The target is a response regulator from Xanthomonadaceae.

Target sequence: MGLDGKAVRVLLVEDEPTLMMVLEQAIAQVGYDVSKTAEDLPTALACAEEAAFDVAVLDVNLNGVESYPVADRLVELGVPFLFTTGLGANRLPDRFKGTPFLEKPFRLKEIAAALQSLRQELEVH

Starting nanobody, numbered sequentially along the chain: QVQLQESGGGLVQAGGSLRLSCAASGTIDDIFFMGWYRQAPGKEREFVATILSSGDKIYADSVKGRFTISRDNAKNTVYLQMNSLKPEDTAVYYCAVVESDNLSDLYWGQGTQVTVSS

Here is the predicted structure of the unmutated complex.
């Protein structure tokens, strides 16, 4: 449940449509609401400007293009987020070296724990 | 190693019915997701229906009310009952499985052809 009894809303950014569907269902099953999805960088940037979500899950690689501009915008907006990546955290730019991440392949329990960490960030502030 | 075997495809007249089956075998501990996707010639593979480990069922809008997904947990088998078939349903239908311990990889079957003639 979210901050006021409503489910915490998630922006999900993932370029592979089948994995997008799996992640939408996994996120829903662990108690969150996927309120926005984006499959490429331009759509993700547009979604970030709408601010219709509370936290975000960002794939690092979107069709060969990095999602870092979206992450930069989320930092400016104060929106908690995590990365999903196949490359490991040591490949992230220095400015993101403290950002939570899930390395592929990951488990349902791991995404649940990562989202709980982001939810706690919202509740503190 | 999960192996998937689809069956039940074929040729059917518009308005007819088919029932697809997908049996999962191999080393399967916790299945999160079993479902069906389809791919028509020249198009992207698209979602059809899934049944989650919770028992919840999810359908693409284009098949709601016509297709029913079900699962036999004892046999690790998922079924897709397809009624009121339309020529637009013509495609190769693929079974997909996701394990709870590996959400980023889907296991796919080889597919079964469904052809709906007008």
């Amino acid at each position: 449940m979210g901050l006021d009894g409503k489910a915490v809303r998630v922006l999900l950014v993932e370029d592979e449509p089948t994995l997008m569907m799996v992640l939408e269902q996994a996120i829903a099953q662990v108690g969150y609401d996927v309120s926005k999805t984006a499959e490429d960088l331009p759509t993700a940037l547009a979604c970030a400007e709408e601010a219709a979500f509370d936290v975000a899950v960002l794939d690092v690689n979107l069709n060969g293009v990095e999602s870092y501009p979206v992450a930069d915008r989320l930092v400016e907006l104060g929106v908690p987020f995590l990365f999903t990546t196949g490359l490991g955290a040591n490949r992230l730019p220095d400015r993101f070296k403290g950002t939570p991440f899930l390395e592929k392949p990951f488990r349902l329990k791991e995404i649940a724990a990562a989202l709980q960490s982001l939810r706690q960030e919202l509740e503190v502030h | 190693q999960v192996q998937l075997q689809e069956s039940g495809g074929g040729l059917v007249q518009a308005g007819g019915s088919l029932r697809l089956s997908c049996a999962a075998s191999g080393t399967i501990d916790d299945i999160f997701f079993m479902g069906w996707y389809r791919q028509a010639p020249g198009k992207e593979r698209e979602f059809v229906a899934t049944i989650l480990s919770s028992g919840d069922k999810i359908y693409a809008d284009s098949v709601k009310g016509r297709f029913t997904i079900s699962r036999d947990n004892a046999k690790n088998t998922v079924y897709l009952q397809m009624n009121s078939l339309k020529p637009e349903d013509t495609a190769v239908y693929y079974c997909a499985v996701v394990e709870s311990d590996n959400l980023s990889d889907l296991y796919w079957g080889q597919g079964t052809q469904v052809t709906v003639s007008s």

All structures and effects on binding described here come from computational prediction, not from laboratory tests.

## Candidate 1: position 32

The edit is leucine in place of the binder's Phe32, a CDR1 residue that rests against Val22, Gln25, Ala26, Gln29 and Leu108 on the target's helices. What happens to predicted binding is that it goes down sharply. No reliable complex emerges, perhaps because leucine cannot cover the patch that the broad ring spans. The starting design remains the parent, the best design so far.

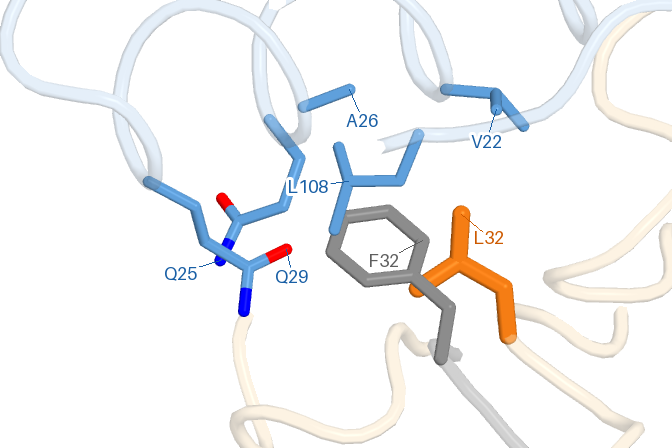
Leucine in place of Phe32 near the target's Val22, Ala26 and Leu108, with the old side chain gray, the new one orange and target residues blue. The close-ups each come from a single predicted structure, whose polar contacts are dashed; the text follows the consensus of the predictions, so the two can differ.

## Candidate 2: position 32

Methionine in place of Phe32 offers the same patch a flexible side chain. Modelled with the target, this variant is seemingly a much weaker binder. Its placement is uncertain, which suggests that hydrophobicity alone cannot stand in for the ring. Phe32 stays.

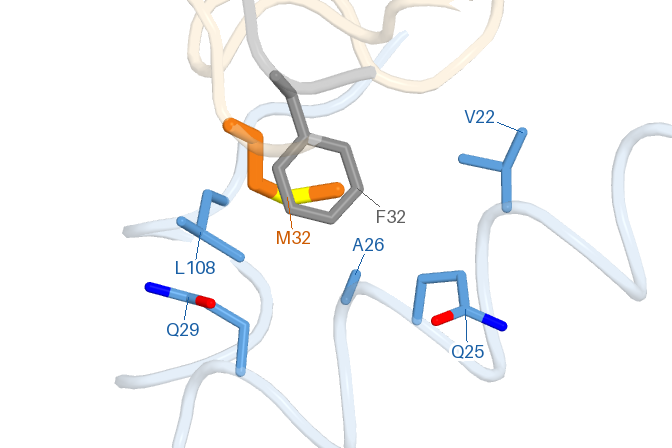
Methionine in place of Phe32, with the target's Val22, Gln25, Ala26, Gln29 and Leu108.

## Candidate 3: positions 101 and 104

Tryptophan goes in place of both Asp101 and Ser104 in CDR3. The aspartate grazes the target's Phe106 and Arg107, while the serine meets its Leu19 and Lys104. Binding drops steeply, per the model, and no dependable arrangement is found. Either bulky ring might crowd the interface, and neither is kept.

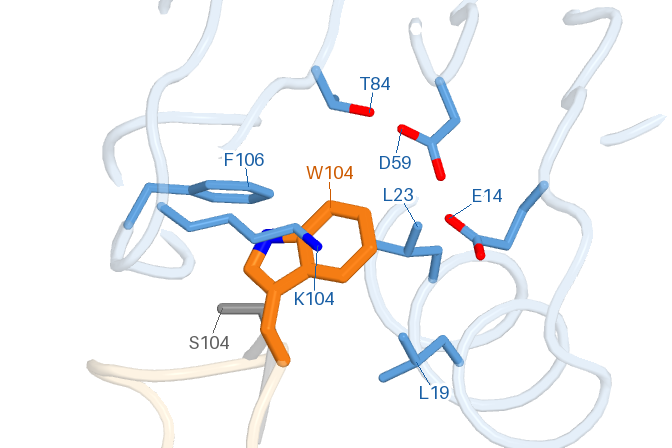
Tryptophan in place of Ser104, with target residues including Leu19, Leu23, Lys104 and Phe106.

## Candidate 4: positions 53, 100 and 102

Asparagine goes in place of Ser53 in CDR2, and aspartate in place of Ser100 and Asn102 in CDR3. Ser53 brushes the target's Gln29, Ser100 forms a main-chain hydrogen bond with its Leu108, and Asn102 touches its Pro105. By the model's reckoning, the variant is about as good a binder as the parent. These contacts all persist, as is reasonable for modest polar changes and a bond that needs no side chain. The parent is unchanged.

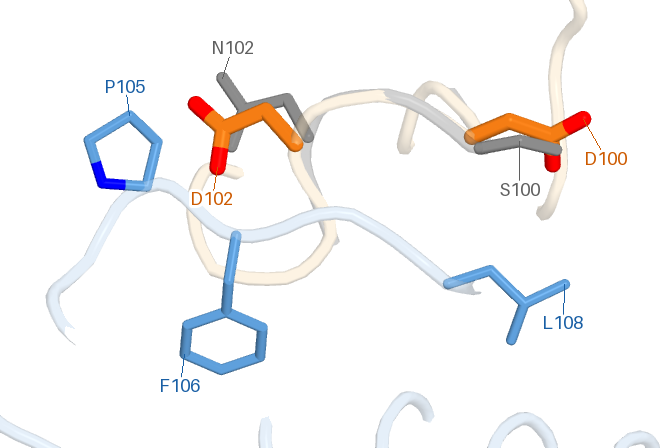
Aspartate in place of Ser100 and Asn102, with the target's Pro105, Phe106 and Leu108.

## Candidate 5: position 102

Isoleucine in place of the binder's Asn102 puts a branched hydrocarbon where an amide meets the target's Pro105. For this variant, the predicted strength of binding shrinks greatly. The model cannot settle on a complex, so the edit is dropped. The loop may need a small polar residue here to hold its shape.

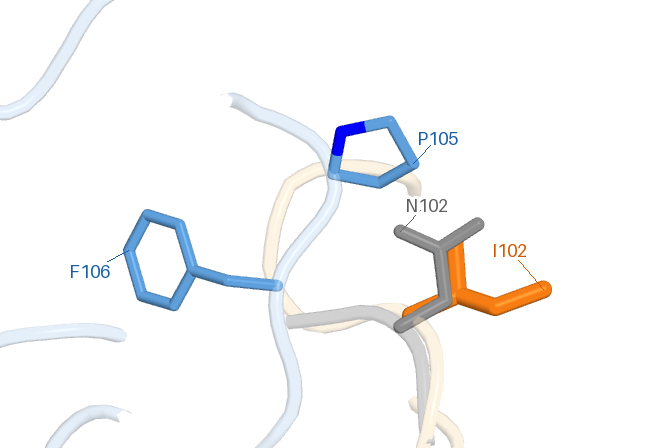
Isoleucine in place of Asn102, beside the target's Pro105 and Phe106.

## Candidate 6: positions 32 and 101

This candidate has leucine in place of Phe32, which covers the target's helical patch, and tryptophan in place of Asp101, which skims its Phe106 and Arg107. If we introduce both, we see much looser predicted binding and no trustworthy placement. Leu32 does this alone, so we learn little about Trp101. Both are discarded.

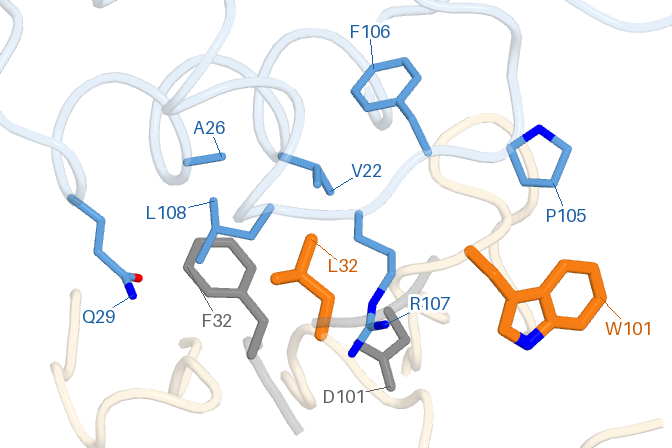
Leucine in place of Phe32 and tryptophan in place of Asp101, with target residues including Val22, Arg107 and Leu108.

## Candidate 7: position 58

The edit is tyrosine in place of Ile58, a CDR2 residue lying against the target's Gln25. What happens to predicted binding is that it goes up. Tyrosine keeps that contact, and new hydrogen bonds join the binder's Thr50 to Gln25, and its Ser53 and Ser54 to the target's Gln29. The ring probably helps seat CDR2 where its polar groups can reach the glutamine amides. This becomes the parent.

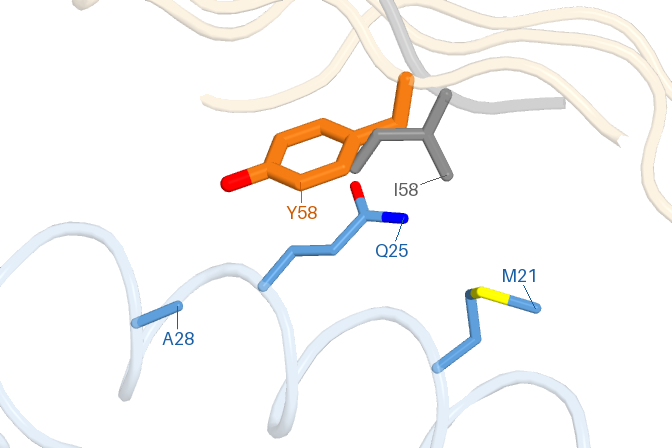
Tyrosine in place of Ile58, with the target's Met21, Gln25 and Ala28.

## Candidate 8: position 54

Next comes tyrosine in place of Ser54, which touches and hydrogen bonds to the target's Gln29. The modelled variant is seemingly a weaker binder. Tyrosine still touches Gln29 but loses the bond, probably because its hydroxyl reaches too far. The binder's Phe33 gains contact with the target's Gln25, while its Leu103 leaves the target's Ile111. Serine is retained.

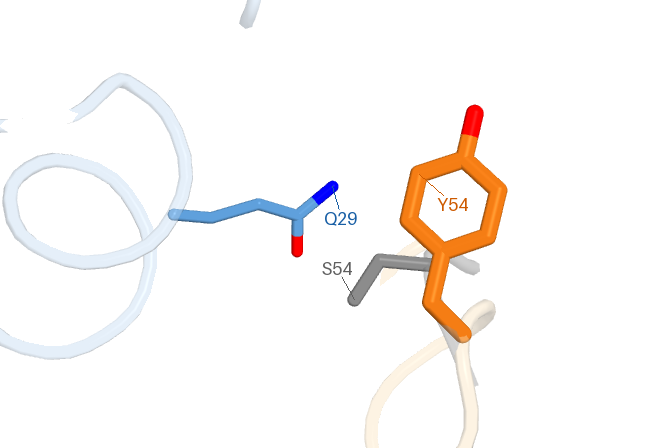
Tyrosine in place of Ser54, beside the target's Gln29.

## Candidate 9: positions 52 and 104

Tyrosine goes in place of Leu52, which leans on the target's Gln25, and phenylalanine in place of Ser104, now against its Pro105. Binding falls a long way, per the model. Tyr52 bonds to the backbone of Gln25, and the binder's Phe104 reaches the target's Leu19 and Lys104 through Phe106. However, the binder's Phe33 loses the target's Val22, Phe47 loses Met21, and Thr50 loses its bond to Gln25. The larger rings may make local contacts by displacing the rest of the binder. Neither is kept.

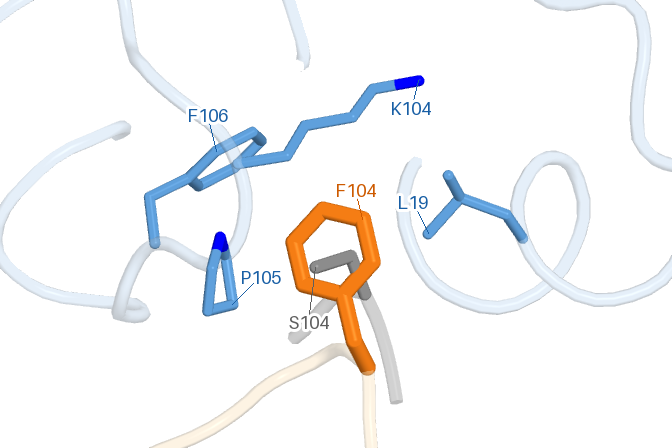
Phenylalanine in place of Ser104, with the target's Leu19, Lys104, Pro105 and Phe106.

## Candidate 10: positions 101 and 103

The edits are glutamate in place of Asp101, now salt-bridged to the target's Arg107, and phenylalanine in place of Leu103. That leucine nestles against the target's Phe106, Arg107, Leu108 and Ile111, and shares a main-chain hydrogen bond with Phe106. By the model's reckoning, the variant is far weaker than the parent. Both links survive, but the ring shifts toward the target's Val22, Leu23 and Ala26, and the binder's Thr50 and Ser54 lose their hydrogen bonds. Extra bulk may be tilting CDR2 away, though the edits cannot be separated. The parent stands.

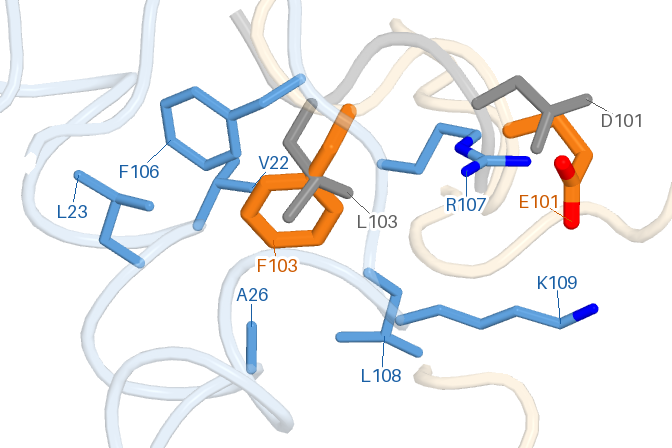
Phenylalanine in place of Leu103 and glutamate in place of Asp101, with target residues including Val22, Phe106 and Arg107.

## Candidate 11: positions 32 and 104

Isoleucine goes in place of Phe32, which contacts the target's Gln25, Ala26, Gln29 and Leu108, and valine in place of Ser104, beside its Pro105. For this variant, predicted binding weakens drastically, with no credible complex. Earlier results make the missing ring the likelier cause, but valine's part is unresolved. The pair is set aside.

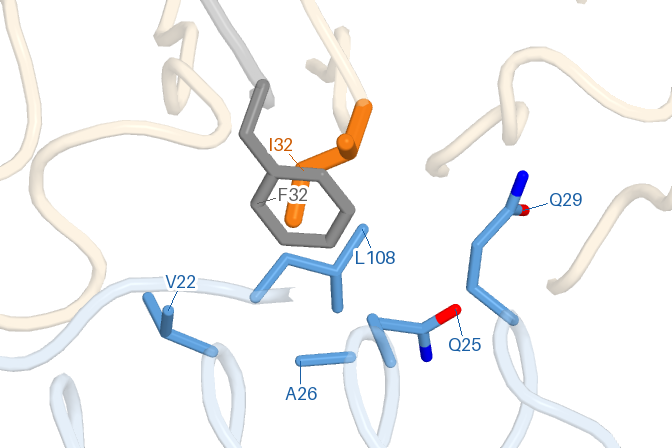
Isoleucine in place of Phe32, with the target's Val22, Gln25, Ala26, Gln29 and Leu108.

## Candidate 12: position 102

Aspartate in place of Asn102, next to the target's Pro105, now comes alone. If we introduce it, we see tighter predicted binding, and it enters the parent. The proline contact is unchanged and does not explain the gain. A negative charge may suit the target's nearby Lys104 and Arg107, although Candidate 4 carried this edit, with others, to no net benefit.

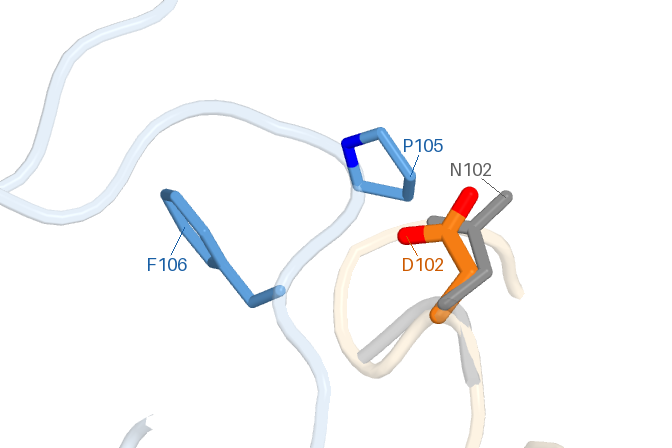
Aspartate in place of Asn102, with the target's Pro105 and Phe106.

## Candidate 13: position 104

The edit is isoleucine in place of the binder's Ser104, which in this parent touches the target's Lys104 and Phe106. What happens to predicted binding is that it goes far down. No convincing complex forms, possibly because isoleucine overfills the space. The edit is not kept.

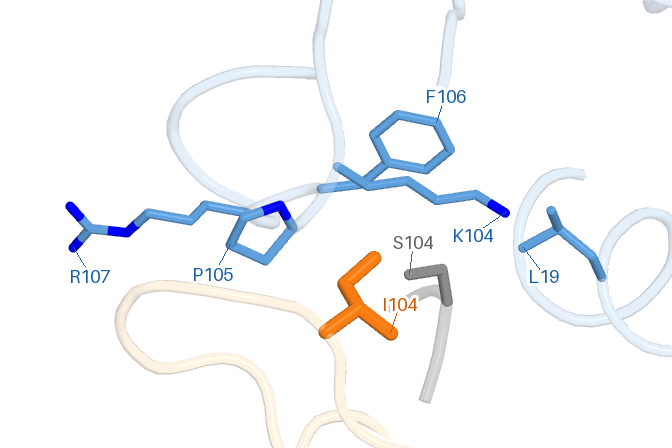
Isoleucine in place of Ser104, laid onto the parent's pose, near the target's Leu19, Lys104 and Phe106.

## Candidate 14: positions 53 and 104

Asparagine goes in place of Ser53, hydrogen bonded to the target's Gln29, and valine in place of Ser104, against its Lys104 and Phe106. Modelled in complex, the variant is seemingly a stronger binder. Asparagine preserves the bond, and valine keeps serine's contacts while adding the target's Pro105. One carbon smaller than isoleucine, valine may fill the space without crowding it, though either edit could supply the gain. Both are carried forward.

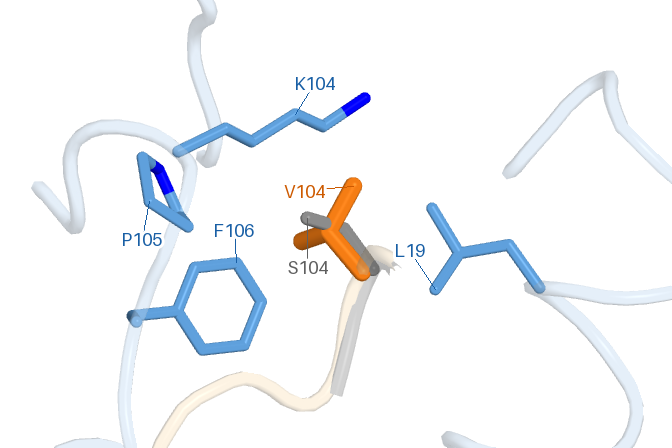
Valine in place of Ser104, with the target's Leu19, Lys104, Pro105 and Phe106.

## Candidate 15: positions 33, 54 and 100

Leucine goes in place of Phe33 in CDR1, asparagine in place of Ser54, and glutamate in place of Ser100. The old residues respectively touch the target's Val22 and Gln25, bond to its Gln29, and pair with its Leu108 backbone. Binding rises, per the model, and all three join the parent. Both hydrogen bonds remain, Leu33 only grazes its neighbours, and the binder's Val104 gains the target's Leu19. Less bulk at position 33 may let CDR3 settle closer, but no edit is isolated.

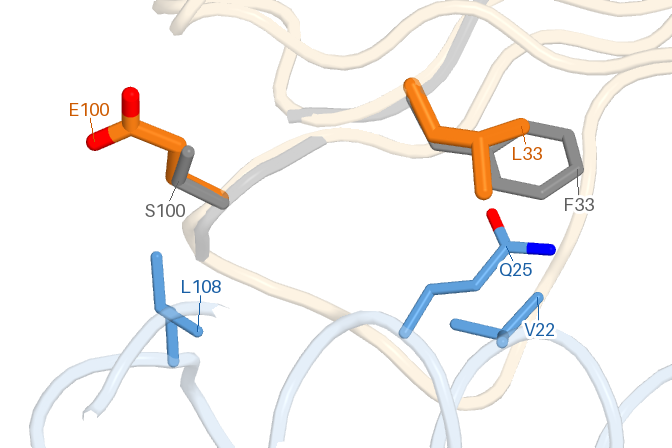
Leucine in place of Phe33 and glutamate in place of Ser100, with the target's Val22, Gln25 and Leu108.

## Candidate 16: positions 58 and 103

Phenylalanine goes in place of both Tyr58, against the target's Gln25, and Leu103, against its Phe106, Arg107 and Leu108. By the model's reckoning, the variant is a much weaker binder than the parent, and its position is undetermined. A ring at 103 again accompanies a large loss, although the missing hydroxyl at 58 could also matter. Neither edit stays.

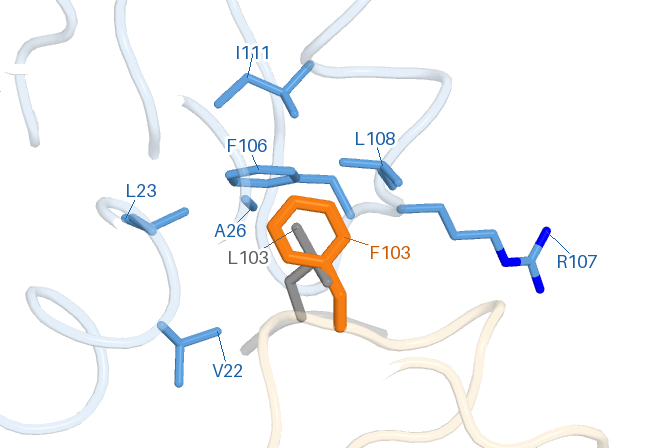
Phenylalanine in place of Leu103, with target residues including Val22, Phe106, Leu108 and Ile111.

## Candidate 17: positions 30 and 106

Glycine goes in place of Asp30 in CDR1, which has no lasting target contact, and proline in place of Leu106 in CDR3, which touches the target's Thr18 and Val22. For this variant, the predicted strength of binding grows. Gly30 stays clear of the target and Pro106 only skims Thr18, but the binder's Phe32 and Leu103 gain Val22, and its Leu52 gains the target's Gln29. Both edits alter backbone flexibility, so either may help the loops seat. This becomes the parent.

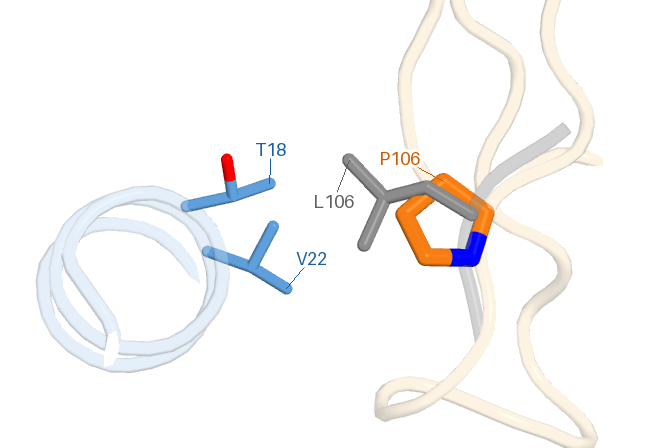
Proline in place of Leu106, with the target's Thr18 and Val22.

## Candidate 18: position 103

The edit is tyrosine in place of Leu103, which contacts the target's Val22, Phe106, Arg107 and Leu108. If we introduce it, we see far looser predicted binding. Tyrosine leaves Val22 and Leu108, and the main-chain bonds from binder positions 100 and 103 disappear. New links from the binder's Asp101 and Asp102 to Arg107 do not compensate. The ring seems too large, pulling CDR3 out of register. Leucine stays.

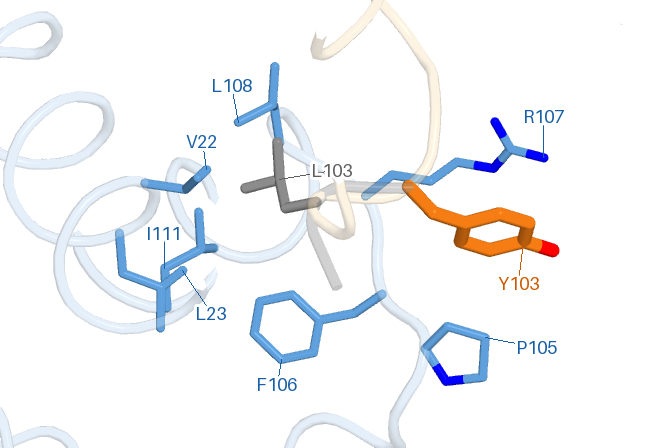
Tyrosine in place of Leu103, with target residues including Val22, Phe106, Arg107 and Leu108.

## What the target wants

The best design is Candidate 17, predicted with a confident interface to bind far better than the start. It carries Gly30, Leu33, Asn53, Asn54, Tyr58, Glu100, Asp102, Val104 and Pro106.

Its sequence: QVQLQESGGGLVQAGGSLRLSCAASGTIDGIFLMGWYRQAPGKEREFVATILNNGDKYYADSVKGRFTISRDNAKNTVYLQMNSLKPEDTAVYYCAVVEEDDLVDPYWGQGTQVTVSS

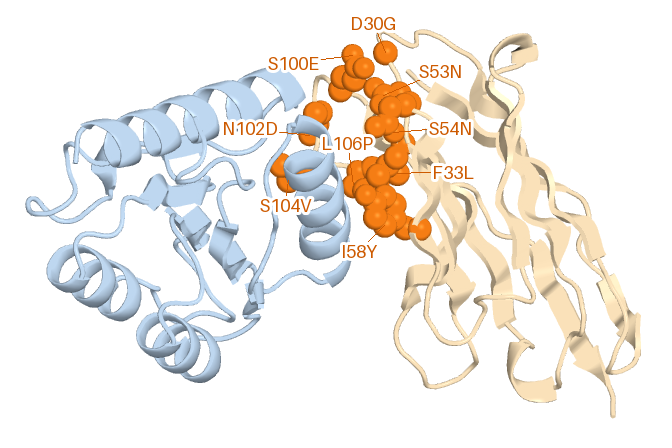
The final complex, with the target pale blue, the binder pale orange and side chains that differ from the start as orange spheres.

The predictions favor two hydrophobic anchors around the target's Val22 and Leu108: an aromatic ring at binder position 32 and leucine at 103. They also favor a CDR3 whose backbone, at positions 100 and 103, pairs with the target's Leu108 and Phe106. Nearby, aspartate suits position 102, and compact valine fits at 104, against the target's Leu19 and Pro105.

Along the target's helix, the predictions favor short polar side chains at binder positions 50, 53 and 54 to bond with Gln25 and Gln29, supported by Leu52 and Tyr58. The framework's Tyr37 and Trp108 cover the target's Thr18, and its Phe47 covers Met21.

The changes to avoid, on these predictions, are nonaromatic replacements at 32, rings at 54 or 103, isoleucine at 102, and probably anything larger than valine at 104. A larger side chain appears to help only when it leaves the anchors and hydrogen bonds in place.